The target is a glutaredoxin family protein from a Planctomycetota bacterium.

Target sequence: MWPALAFGLCVLGTLALWSGTRPIEWAPSRPGRRFDSLVLYTRQSCHLCDEAKALLRKHAEYLPPLEEVDVDESPDLVAQYGDCVPVVVIDGKVRFRGRIDETLLRRLIEGTAPKPEHQETAGS

Starting nanobody, numbered sequentially along the chain: QVQLVESGGGLVRTGGSLRLSCAASGSISSSNIRKWYRQAPGLQREWIATIFANDRIKYASSVEGRFTGSRENEETVYLYLNNLEPEDTAVYYCEVLDLLTAKFYWGQGTQVTVSS

Computed backbone of the complex, before any changes:
């Protein structure tokens, strides 16, 4: 087998298929953004924090802009959140500590009425 | 019960400079983030800078190199606008995020007008 050529064809074929097809994406029964605020407390070199970011970005269409907060940038935040990052706060309430439960996140989105469309342009 | 006031806007010529101020009063925690936004008539609000609690600063690419943020203390931050261009004309808003409570506050905005 010609590994360099075969590898190149596999990579190009995979990219084309991946780019040309959209996976089935979950969506709530009503489209639009929920909640007023979304804050994620994180640290550098934190695998669970990276997973939390990815999951929140996956659902970004239905969430407010993500506010990432590195707890190491403030001693008060290290004291309050440092042992339990990632911490997800939605509308001022802690909703997740550590690993985010995707099923529960989707339930929160589904159970909340979407915001009016003009807020999408004004309330960033 | 945080009260937030932006100030320092005005009319300047192209190439001029301004210093905007964002003063938060009331019960705000020492750990707070300030974000600057601007909105020109008929356009969407644009994020321009974030001043973190530890004084680290991020800028939108549209203003990087021309605008500089700074924090005076827990209550007051500044945004220095340099080498201003007519497209910088907008109402500039400050948003405060109290990091301990995760609560957000907004001010009334301050007008910046850049003439040719």
């Amino acid at each position: 087998m010609w590994p360099a050529l075969a590898f190149g064809l596999c990579v190009l074929g995979t990219l084309a298929l991946w780019s040309g097809t959209r996976p089935i994406e979950w969506a709530p029964s009503r489209p639009g953004r929920r909640f007023d605020s979304l804050v994620l407390y994180t640290r550098q070199s934190c695998h669970l924090c990276d997973e939390a970011k990815a999951l929140l970005r996956k659902h970004a269409e239905y969430l407010p802009p993500l506010e990432e907060v590195d707890v190491d940038e403030s001693p008060d935040l290290v004291a309050q959140y440092g042992d339990c990052v990632p911490v997800v706060v939605i509308d001022g309430k802690v909703r997740f500590r550590g690993r985010i439960d995707e099923t529960l996140l989707r339930r929160l989105i589904e159970g909340t009425a979407p915001k009016p469309e003009h807020q999408e342009t004004a309330g960033s | 019960q945080v009260q937030l006031v932006e100030s320092g806007g005005g009319l300047v010529r192209t190439g001029g400079s301004l210093r905007l101020s964002c003063a938060a009063s009331g019960s705000i925690s020492s750990s707070n983030i300030r974000k600057w936004y601007r909105q020109a008539p008929g356009l969407q609000r644009e994020w321009i800078a974030t001043i973190f609690a530890n004084d680290r600063i991020k800028y939108a690419s549209s203003v990087e190199g021309r605008f500089t943020g700074s924090r005076e203390n827990e209550e007051t931050v500044y945004l220095y606008l340099n080498n201003l261009e007519p497209e910088d004309t907008a109402v500039y808003y400050c948003e405060v995020l109290d990091l301990l409570t995760a609560k957000f506050y907004w001010g009334q905005g301050t007008q910046v007008t850049v003439s040719s």

All structures and binding effects described here are computed, and none has been measured.

The first mutant pairs Leu99Pro with Thr101Met in the nanobody's CDR3 and is far less likely to bind, by the model. In the starting design, our reference, Leu99 rests against the target's Val69 and Leu77 while its backbone hydrogen-bonds to Tyr41. Thr101 only grazes the target's Gly92. The mutant cannot be placed reliably, perhaps because proline restricts the loop and lacks a backbone NH.

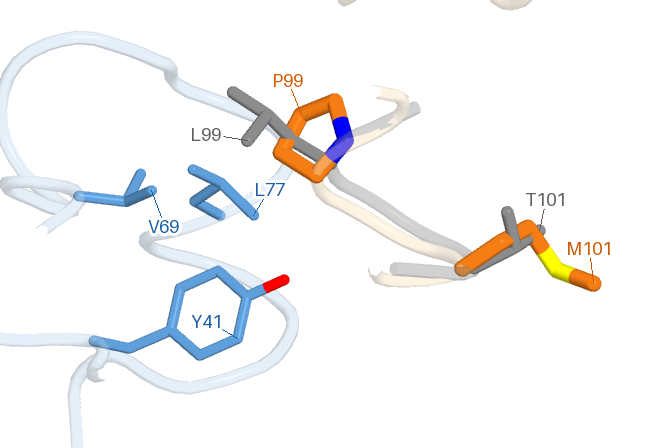
Leu99Pro and Thr101Met near the target's Tyr41, Val69 and Leu77, with old side chains in gray, new ones in orange and target residues in blue. Throughout, dashed lines are the polar contacts of just the one model drawn; the text goes by what most predictions agree on, which may be fewer bonds.

Leu99Met with Ala102Gln, also in CDR3, is predicted to destabilize the complex severely. Ala102 normally touches Val89 on a target strand, and no credible arrangement emerges for the mutant. Methionine keeps position 99 hydrophobic but loses leucine's branched shape, while glutamine brings a long polar group to a nonpolar contact. Either could be responsible.

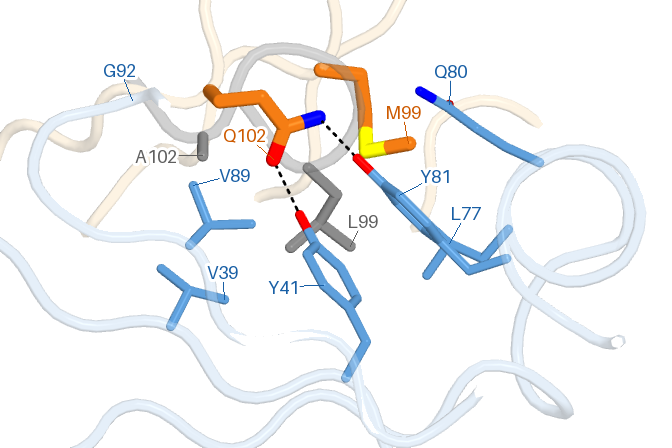
Ala102Gln and Leu99Met beside the target's Val39, Tyr41, Leu77 and Val89.

Combining Ser31Ala in CDR1 with Leu99Asp is expected to reduce affinity sharply. Alanine lacks the hydroxyl with which Ser31 hydrogen-bonds to Ser74 in a target loop, and aspartate brings a charge to leucine's spot against the target's Val69 and Leu77. Burying that charge would probably be costly, though the modelled complex is too uncertain to tell.

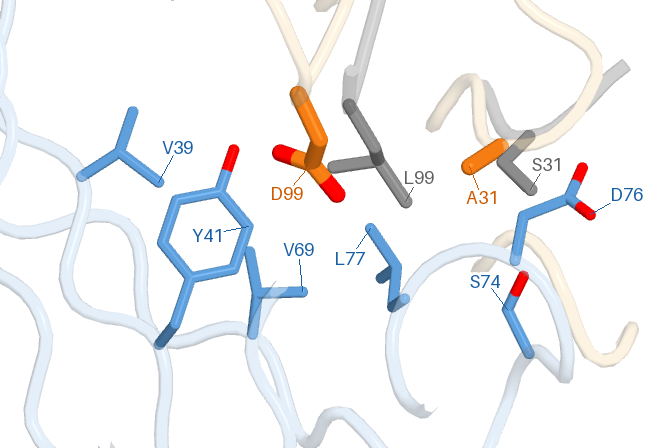
Leu99Asp and Ser31Ala laid onto the reference pose, near the target's Val69, Ser74 and Leu77.

Leu100Asp plus Ala102Val, both in CDR3, underperforms badly in silico. Leu100 lies against Asp76 on a target helix, so an aspartate there could set like charges side by side. Valine may also be too wide for alanine's place next to the target's Val89. With no dependable binding mode, both ideas remain inferences.

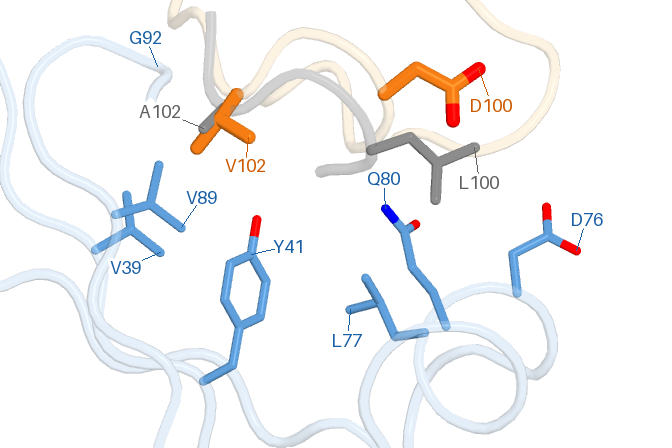
Ala102Val and Leu100Asp with the target's Val39, Asp76, Leu77 and Val89.

The CDR3 swaps Leu97Phe and Lys103Arg are together predicted to stabilize the complex. Phe97 keeps leucine's contacts with the target's Val39 and Glu67 and extends to Val69, suggesting that these strands have room for a broad ring. Arg103 meets the target's Gly92, where lysine had no lasting contact. Nearby, the nanobody's Ala102 gains a contact with the target's Val39 and a backbone hydrogen bond to Tyr41. Both swaps enter the reference.

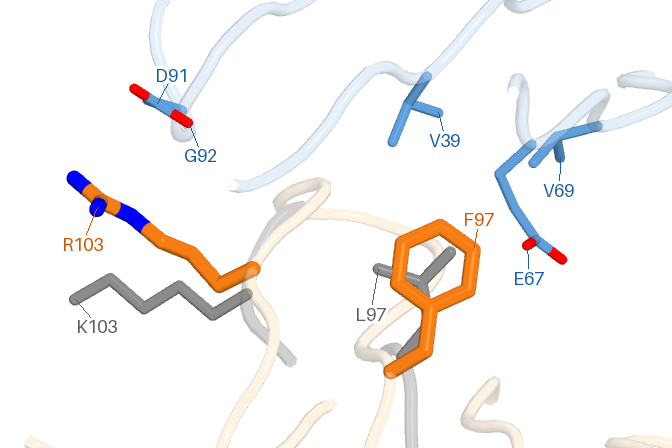
Leu97Phe and Lys103Arg facing the target's Val39, Glu67, Val69 and Gly92.

Against this new reference, Thr101Val with Ala102Gly is expected to reduce affinity. Position 101 only skims the target with either side chain. Gly102 keeps the backbone hydrogen bond to the target's Tyr41 but gives up alanine's packing against Val39, Tyr41 and Val89. The missing methyl group is a plausible cause, as is the extra flexibility of glycine.

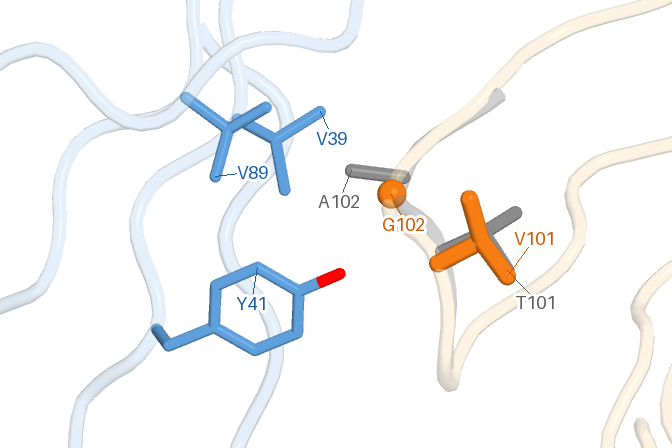
Ala102Gly and Thr101Val by the target's Val39, Tyr41 and Val89.

Pairing Ser31Thr with Ala102Gly makes the nanobody less likely to bind, by the model. Thr31 loses serine's hydrogen bond to the target's Ser74 and merely brushes Ser74 and Asp76. Gly102 again keeps its backbone bond and sheds alanine's packing. The repeat points toward glycine, although it has not been tried alone.

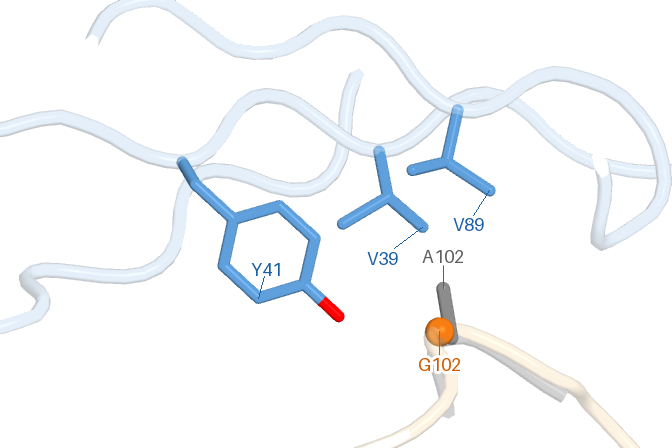
Ala102Gly opposite the target's Val39, Tyr41 and Val89.

A mutant carrying Ile33Arg in CDR1 and Phe104Asn in CDR3 outperforms the reference in silico. Ile33 had no regular partner, whereas Arg33 forms salt bridges with the target's Glu67 and Glu73, hydrogen-bonds to the backbone of Glu68 and lies against Val69 and Glu73. A long, positive side chain seems well suited to this acidic stretch between strand and helix. In CDR2, Phe52 and Ala53 now touch the target's Glu73 too, with Ala53 adding a backbone hydrogen bond.

There are costs. Asn104 abandons phenylalanine's contacts with the target's Ser37, Val39 and Glu67, and the nanobody's Ala102 loses hold of the target's Tyr41. The arginine network probably outweighs these losses, and both swaps are carried forward.

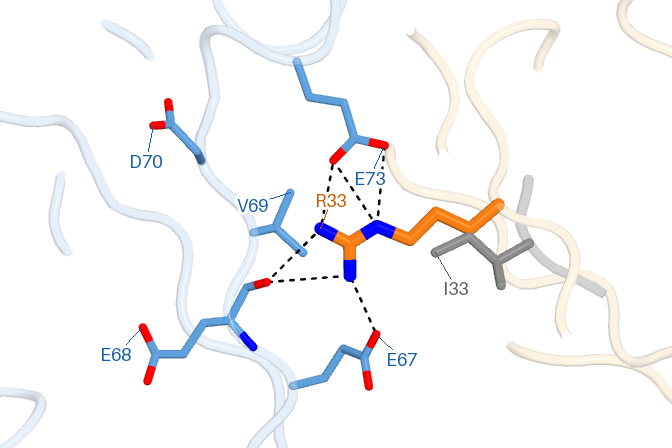
Ile33Arg among the target's Glu67, Glu68, Val69 and Glu73.

Ser30Leu in CDR1, together with Ala102Pro, is predicted to destabilize the complex greatly. Ser30 has only a glancing contact with the target's Asp76, while Ala102 sits against Val39 and Val89. The model finds no convincing fit for the mutant. Proline may bend CDR3 away from those valines, but a role for the leucine cannot be excluded.

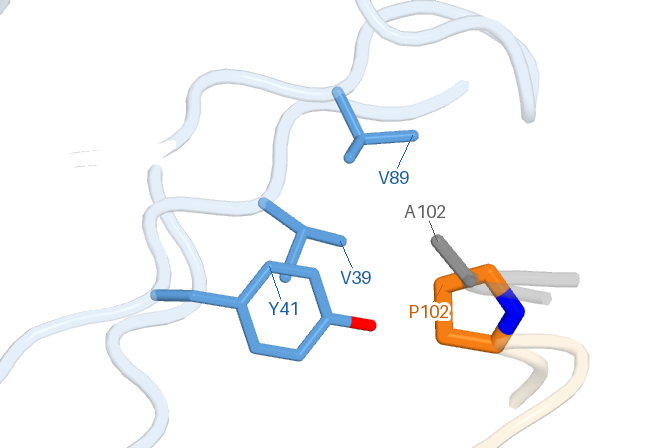
Ala102Pro next to the target's Val39, Tyr41 and Val89.

With Ala53Arg in CDR2 and Leu100Phe, affinity is expected to fall steeply. Arginine might seem a natural partner for the target's Glu73, yet Arg53 hardly reaches it and loses alanine's packing and backbone hydrogen bond. The nanobody's Phe52 and Leu99 also let go of that glutamate. Phe100 keeps leucine's contact with the target's Asp76 and its backbone bond to Tyr81, but trades Leu77 for Gln80. The extra bulk may disturb the close fit around the helix.

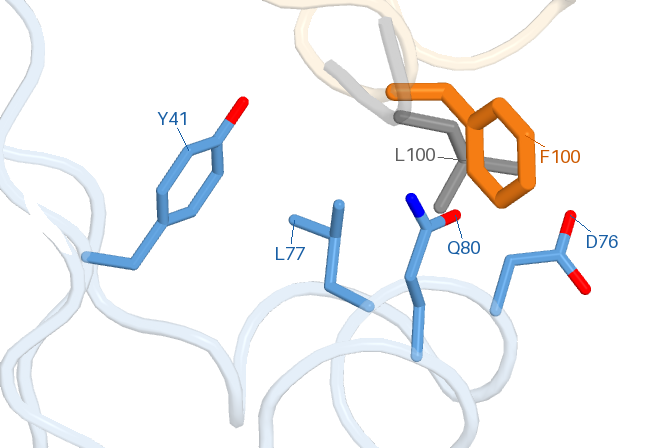
Leu100Phe alongside the target's Asp76, Leu77 and Gln80.

Arg33Lys with the CDR2 swap Asn54Tyr is much less likely to bind, by the model, and yields no trustworthy complex. Lysine keeps the charge but lacks the broad guanidinium group, which may be what lets Arg33 join the target's Glu67, Glu73 and Glu68 backbone. Tyrosine, meanwhile, puts a large ring where Asn54 leans on the target's Glu73.

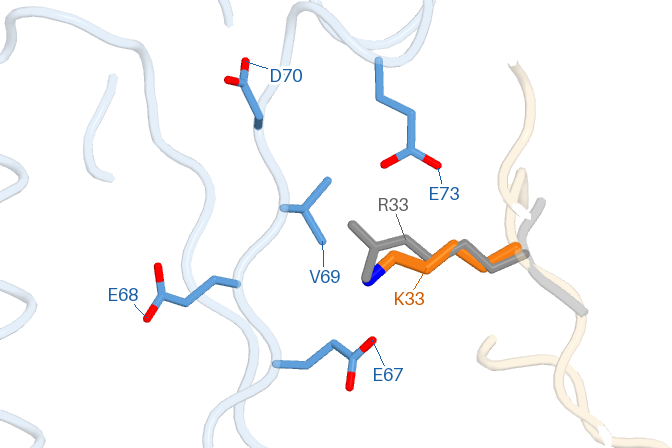
Arg33Lys superimposed on the reference pose, with the target's Glu67, Glu68 and Glu73.

The combination of Phe52Leu and Leu99Arg falls far short of the reference in silico. Phe52 and Leu99 both touch the target's Glu73, and Leu99 also covers Val69 and Leu77. Where the mutant would sit is unclear. Despite the acid nearby, position 99 faces a largely hydrophobic surface that likely suits arginine poorly, and position 52 loses its ring as well.

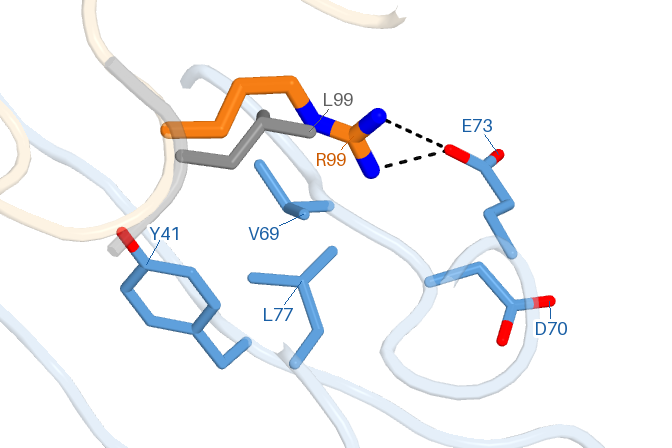
Leu99Arg near the target's Tyr41, Val69, Glu73 and Leu77.

Introducing Leu100Asp and Ala102Lys is expected to reduce affinity drastically. Both swaps replace nonpolar side chains with charged ones: Leu100 lay against the target's Asp76 and Leu77, and Ala102 against Val39 and Val89. No reliable complex results, which would fit repulsion from Asp76, crowding at the valines, or both.

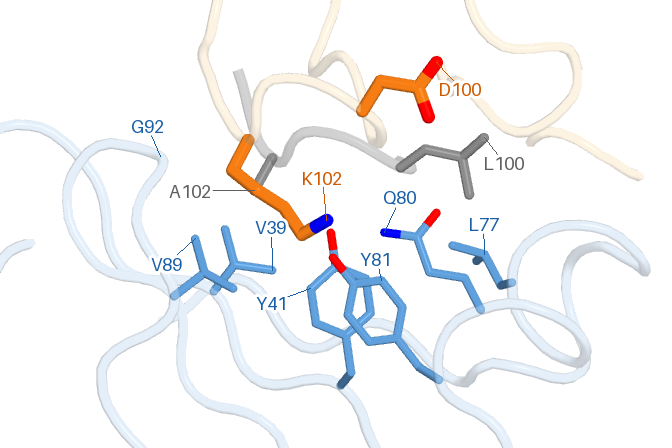
Leu100Asp and Ala102Lys laid onto the reference pose, by the target's Val39, Leu77, Gln80 and Val89.

Leu99Tyr with Leu100Trp is predicted to be strongly destabilizing. The nanobody settles in a different position, where Tyr99 hydrogen-bonds to the target's Glu73 and reaches Ser74 but lacks leucine's backbone bond to Tyr41. Trp100 keeps none of leucine's contacts, and the nanobody's Ala53 separates from the target's Glu73. Adjacent large rings may be more than this site can accommodate.

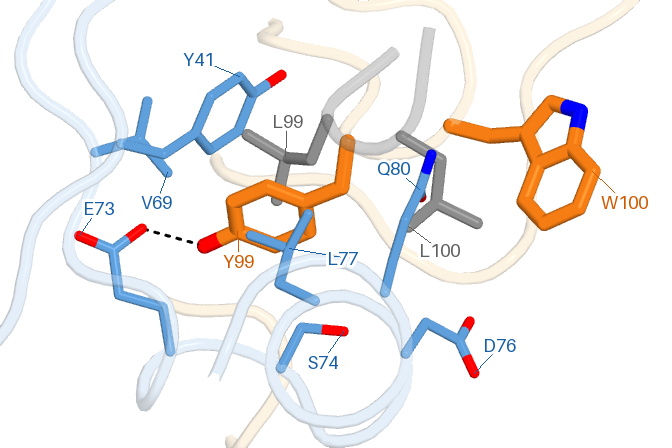
Leu99Tyr and Leu100Trp with the target's Tyr41, Glu73, Asp76 and Leu77.

The mutant with Ala53Ile and Leu99Phe underperforms by a wide margin in silico. As the nanobody moves, Phe99 spreads onto the target's Val39 and Glu67 and adds a backbone bond to Tyr81, and other new contacts appear. However, Ile53 loses alanine's hold on the target's Glu73. The nanobody's Arg33 no longer bonds to the target's Glu73 or Glu68, and Lys35 in CDR1 loses its salt bridge to Glu67. The added contacts apparently cannot make up for this broken polar network.

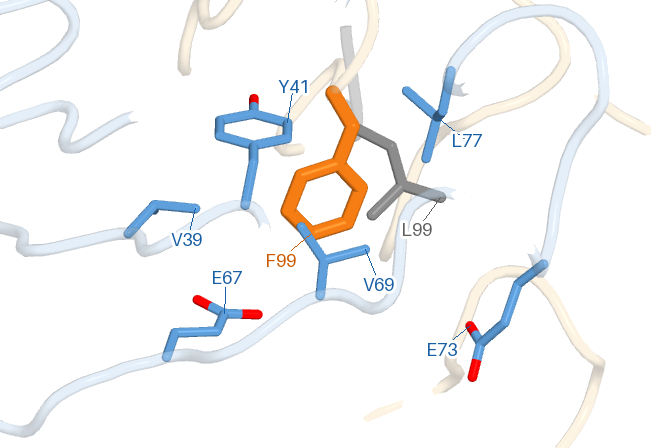
Leu99Phe among the target's Val39, Tyr41, Glu67, Val69 and Leu77.

Arg33Lys paired with Phe52Asn leaves the nanobody far less likely to bind, by the model. Arginine's network across the target's Glu67, Glu68 and Glu73 is again entrusted to lysine, and the ring resting on Glu73 becomes a small amide. The model cannot settle on a placement. Charge alone may be insufficient at position 33, though both lysine mutants also alter CDR2.

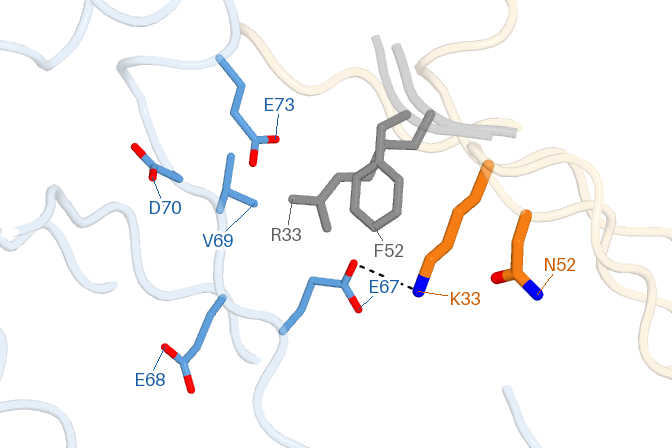
Arg33Lys and Phe52Asn facing the target's Glu67, Glu68 and Glu73.

For the CDR1 pair Ser31Asn and Arg33Ile, a large drop in affinity is expected, with no well-defined complex. Asparagine changes the geometry where Ser31 hydrogen-bonds to the target's Ser74 and Asp76, and isoleucine cannot form arginine's salt bridges. Earlier references tolerated Ile33, but they still had Phe104. Having given up that residue's packing, the nanobody may now depend on the arginine.

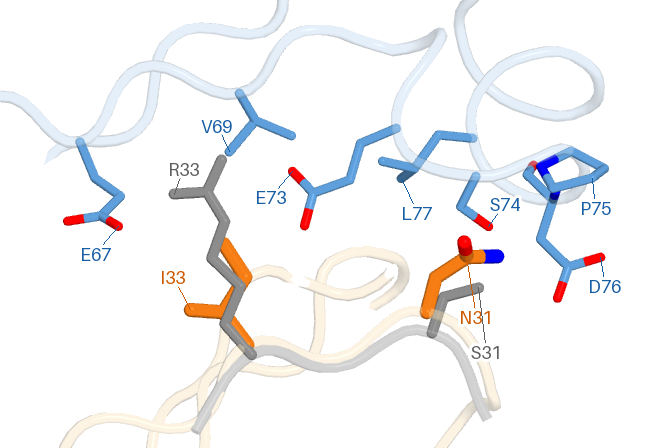
Arg33Ile and Ser31Asn overlaid on the reference pose, near the target's Glu67, Glu73, Ser74 and Asp76.

Leu99Ile with Thr101Val is expected to enhance affinity. Ile99 retains leucine's backbone hydrogen bond to the target's Tyr41 and its contacts with Val69, Glu73 and Leu77. Val101 makes no persistent contact, where threonine just grazed the target's Gly92. The contacts do not explain the gain, although isoleucine's branching near the backbone might steady the loop. This mutant becomes the reference.

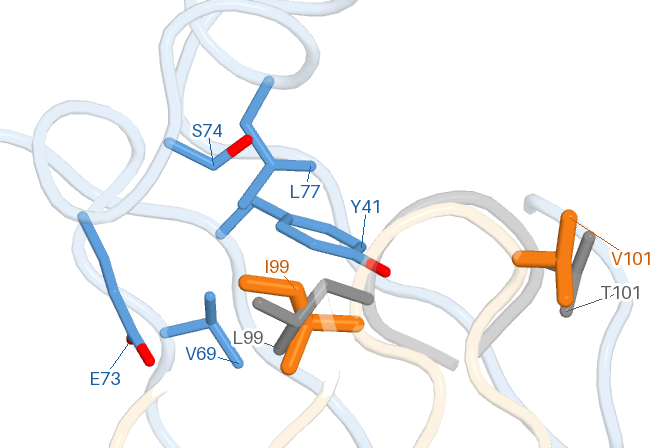
Leu99Ile and Thr101Val by the target's Tyr41, Val69, Glu73 and Leu77.

Applied to this reference, Ser31Thr with Ala102Gly is predicted to destabilize the complex. Thr31 exchanges serine's hydrogen bond to the target's Ser74 for contact with Leu77. Gly102 leaves the target's Val39 and Val89 and makes backbone bonds to Ser37 and Gly92. The nanobody's Leu100 gains contacts with the target's Gln80 and Tyr81, but Arg33 and Ile99 stop packing against Glu73. The new bonds seem a poor trade for the lost interactions.

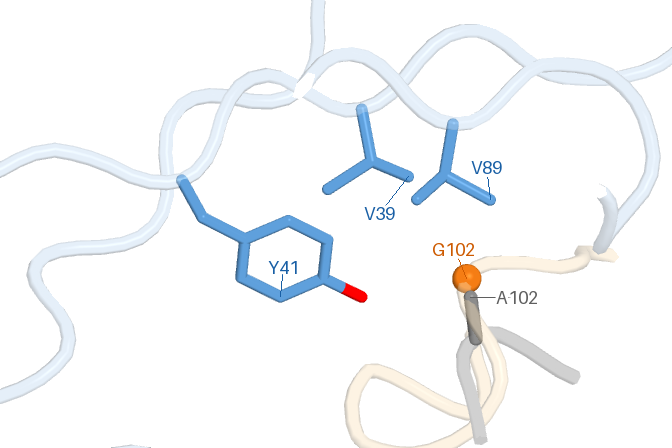
Ala102Gly shown with the target's Val39, Tyr41 and Val89.

The best design overall therefore carries Ile33Arg, Leu97Phe, Leu99Ile, Thr101Val, Lys103Arg and Phe104Asn. It far outperforms the starting nanobody in silico, and its predicted interface is of moderate confidence.

Final sequence: QVQLVESGGGLVRTGGSLRLSCAASGSISSSNRRKWYRQAPGLQREWIATIFANDRIKYASSVEGRFTGSRENEETVYLYLNNLEPEDTAVYYCEVFDILVARNYWGQGTQVTVSS

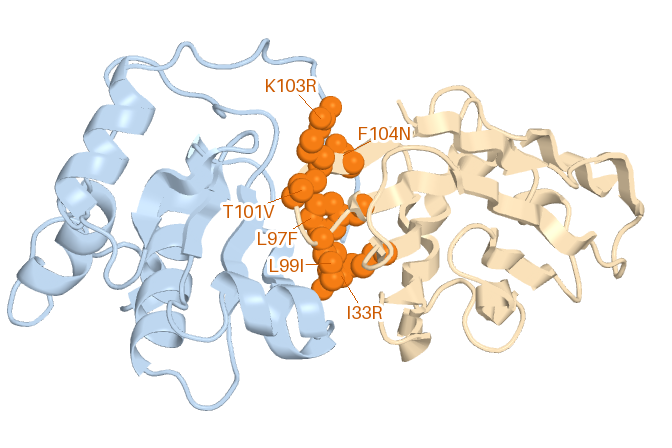
The whole final complex, with the target in pale blue, the nanobody in pale orange and side chains that differ from the start as orange spheres.

The predictions favor a binder that serves both the acidic and the hydrophobic parts of this site. On the acidic side, that means arginine at nanobody position 33 to span the target's Glu67 and Glu73, with Lys35 also pairing with Glu67. Phe52, a small Ala53 and Asn54 fit around the target's Glu73, and Ser31 offers a hydroxyl to the target's Ser74.

On the hydrophobic side, the model prefers an aromatic ring at position 97 over the target's Val39 and Val69. Position 99 does best with a branched aliphatic residue, particularly isoleucine, lying against the target's Val69 and Leu77 with its backbone bonded to Tyr41. Leucine suits position 100 beside the target's Asp76, and alanine suits position 102 against the target's Val39 and Val89.

Since every swap came with a partner, the cautions describe patterns and do not prove individual effects. The predictions argue against charges or large rings at 99 and 100, proline or methionine at 99, and anything larger or smaller than alanine at 102. They also disfavor bulk at 53 and replacing Ser31, Arg33 or Phe52.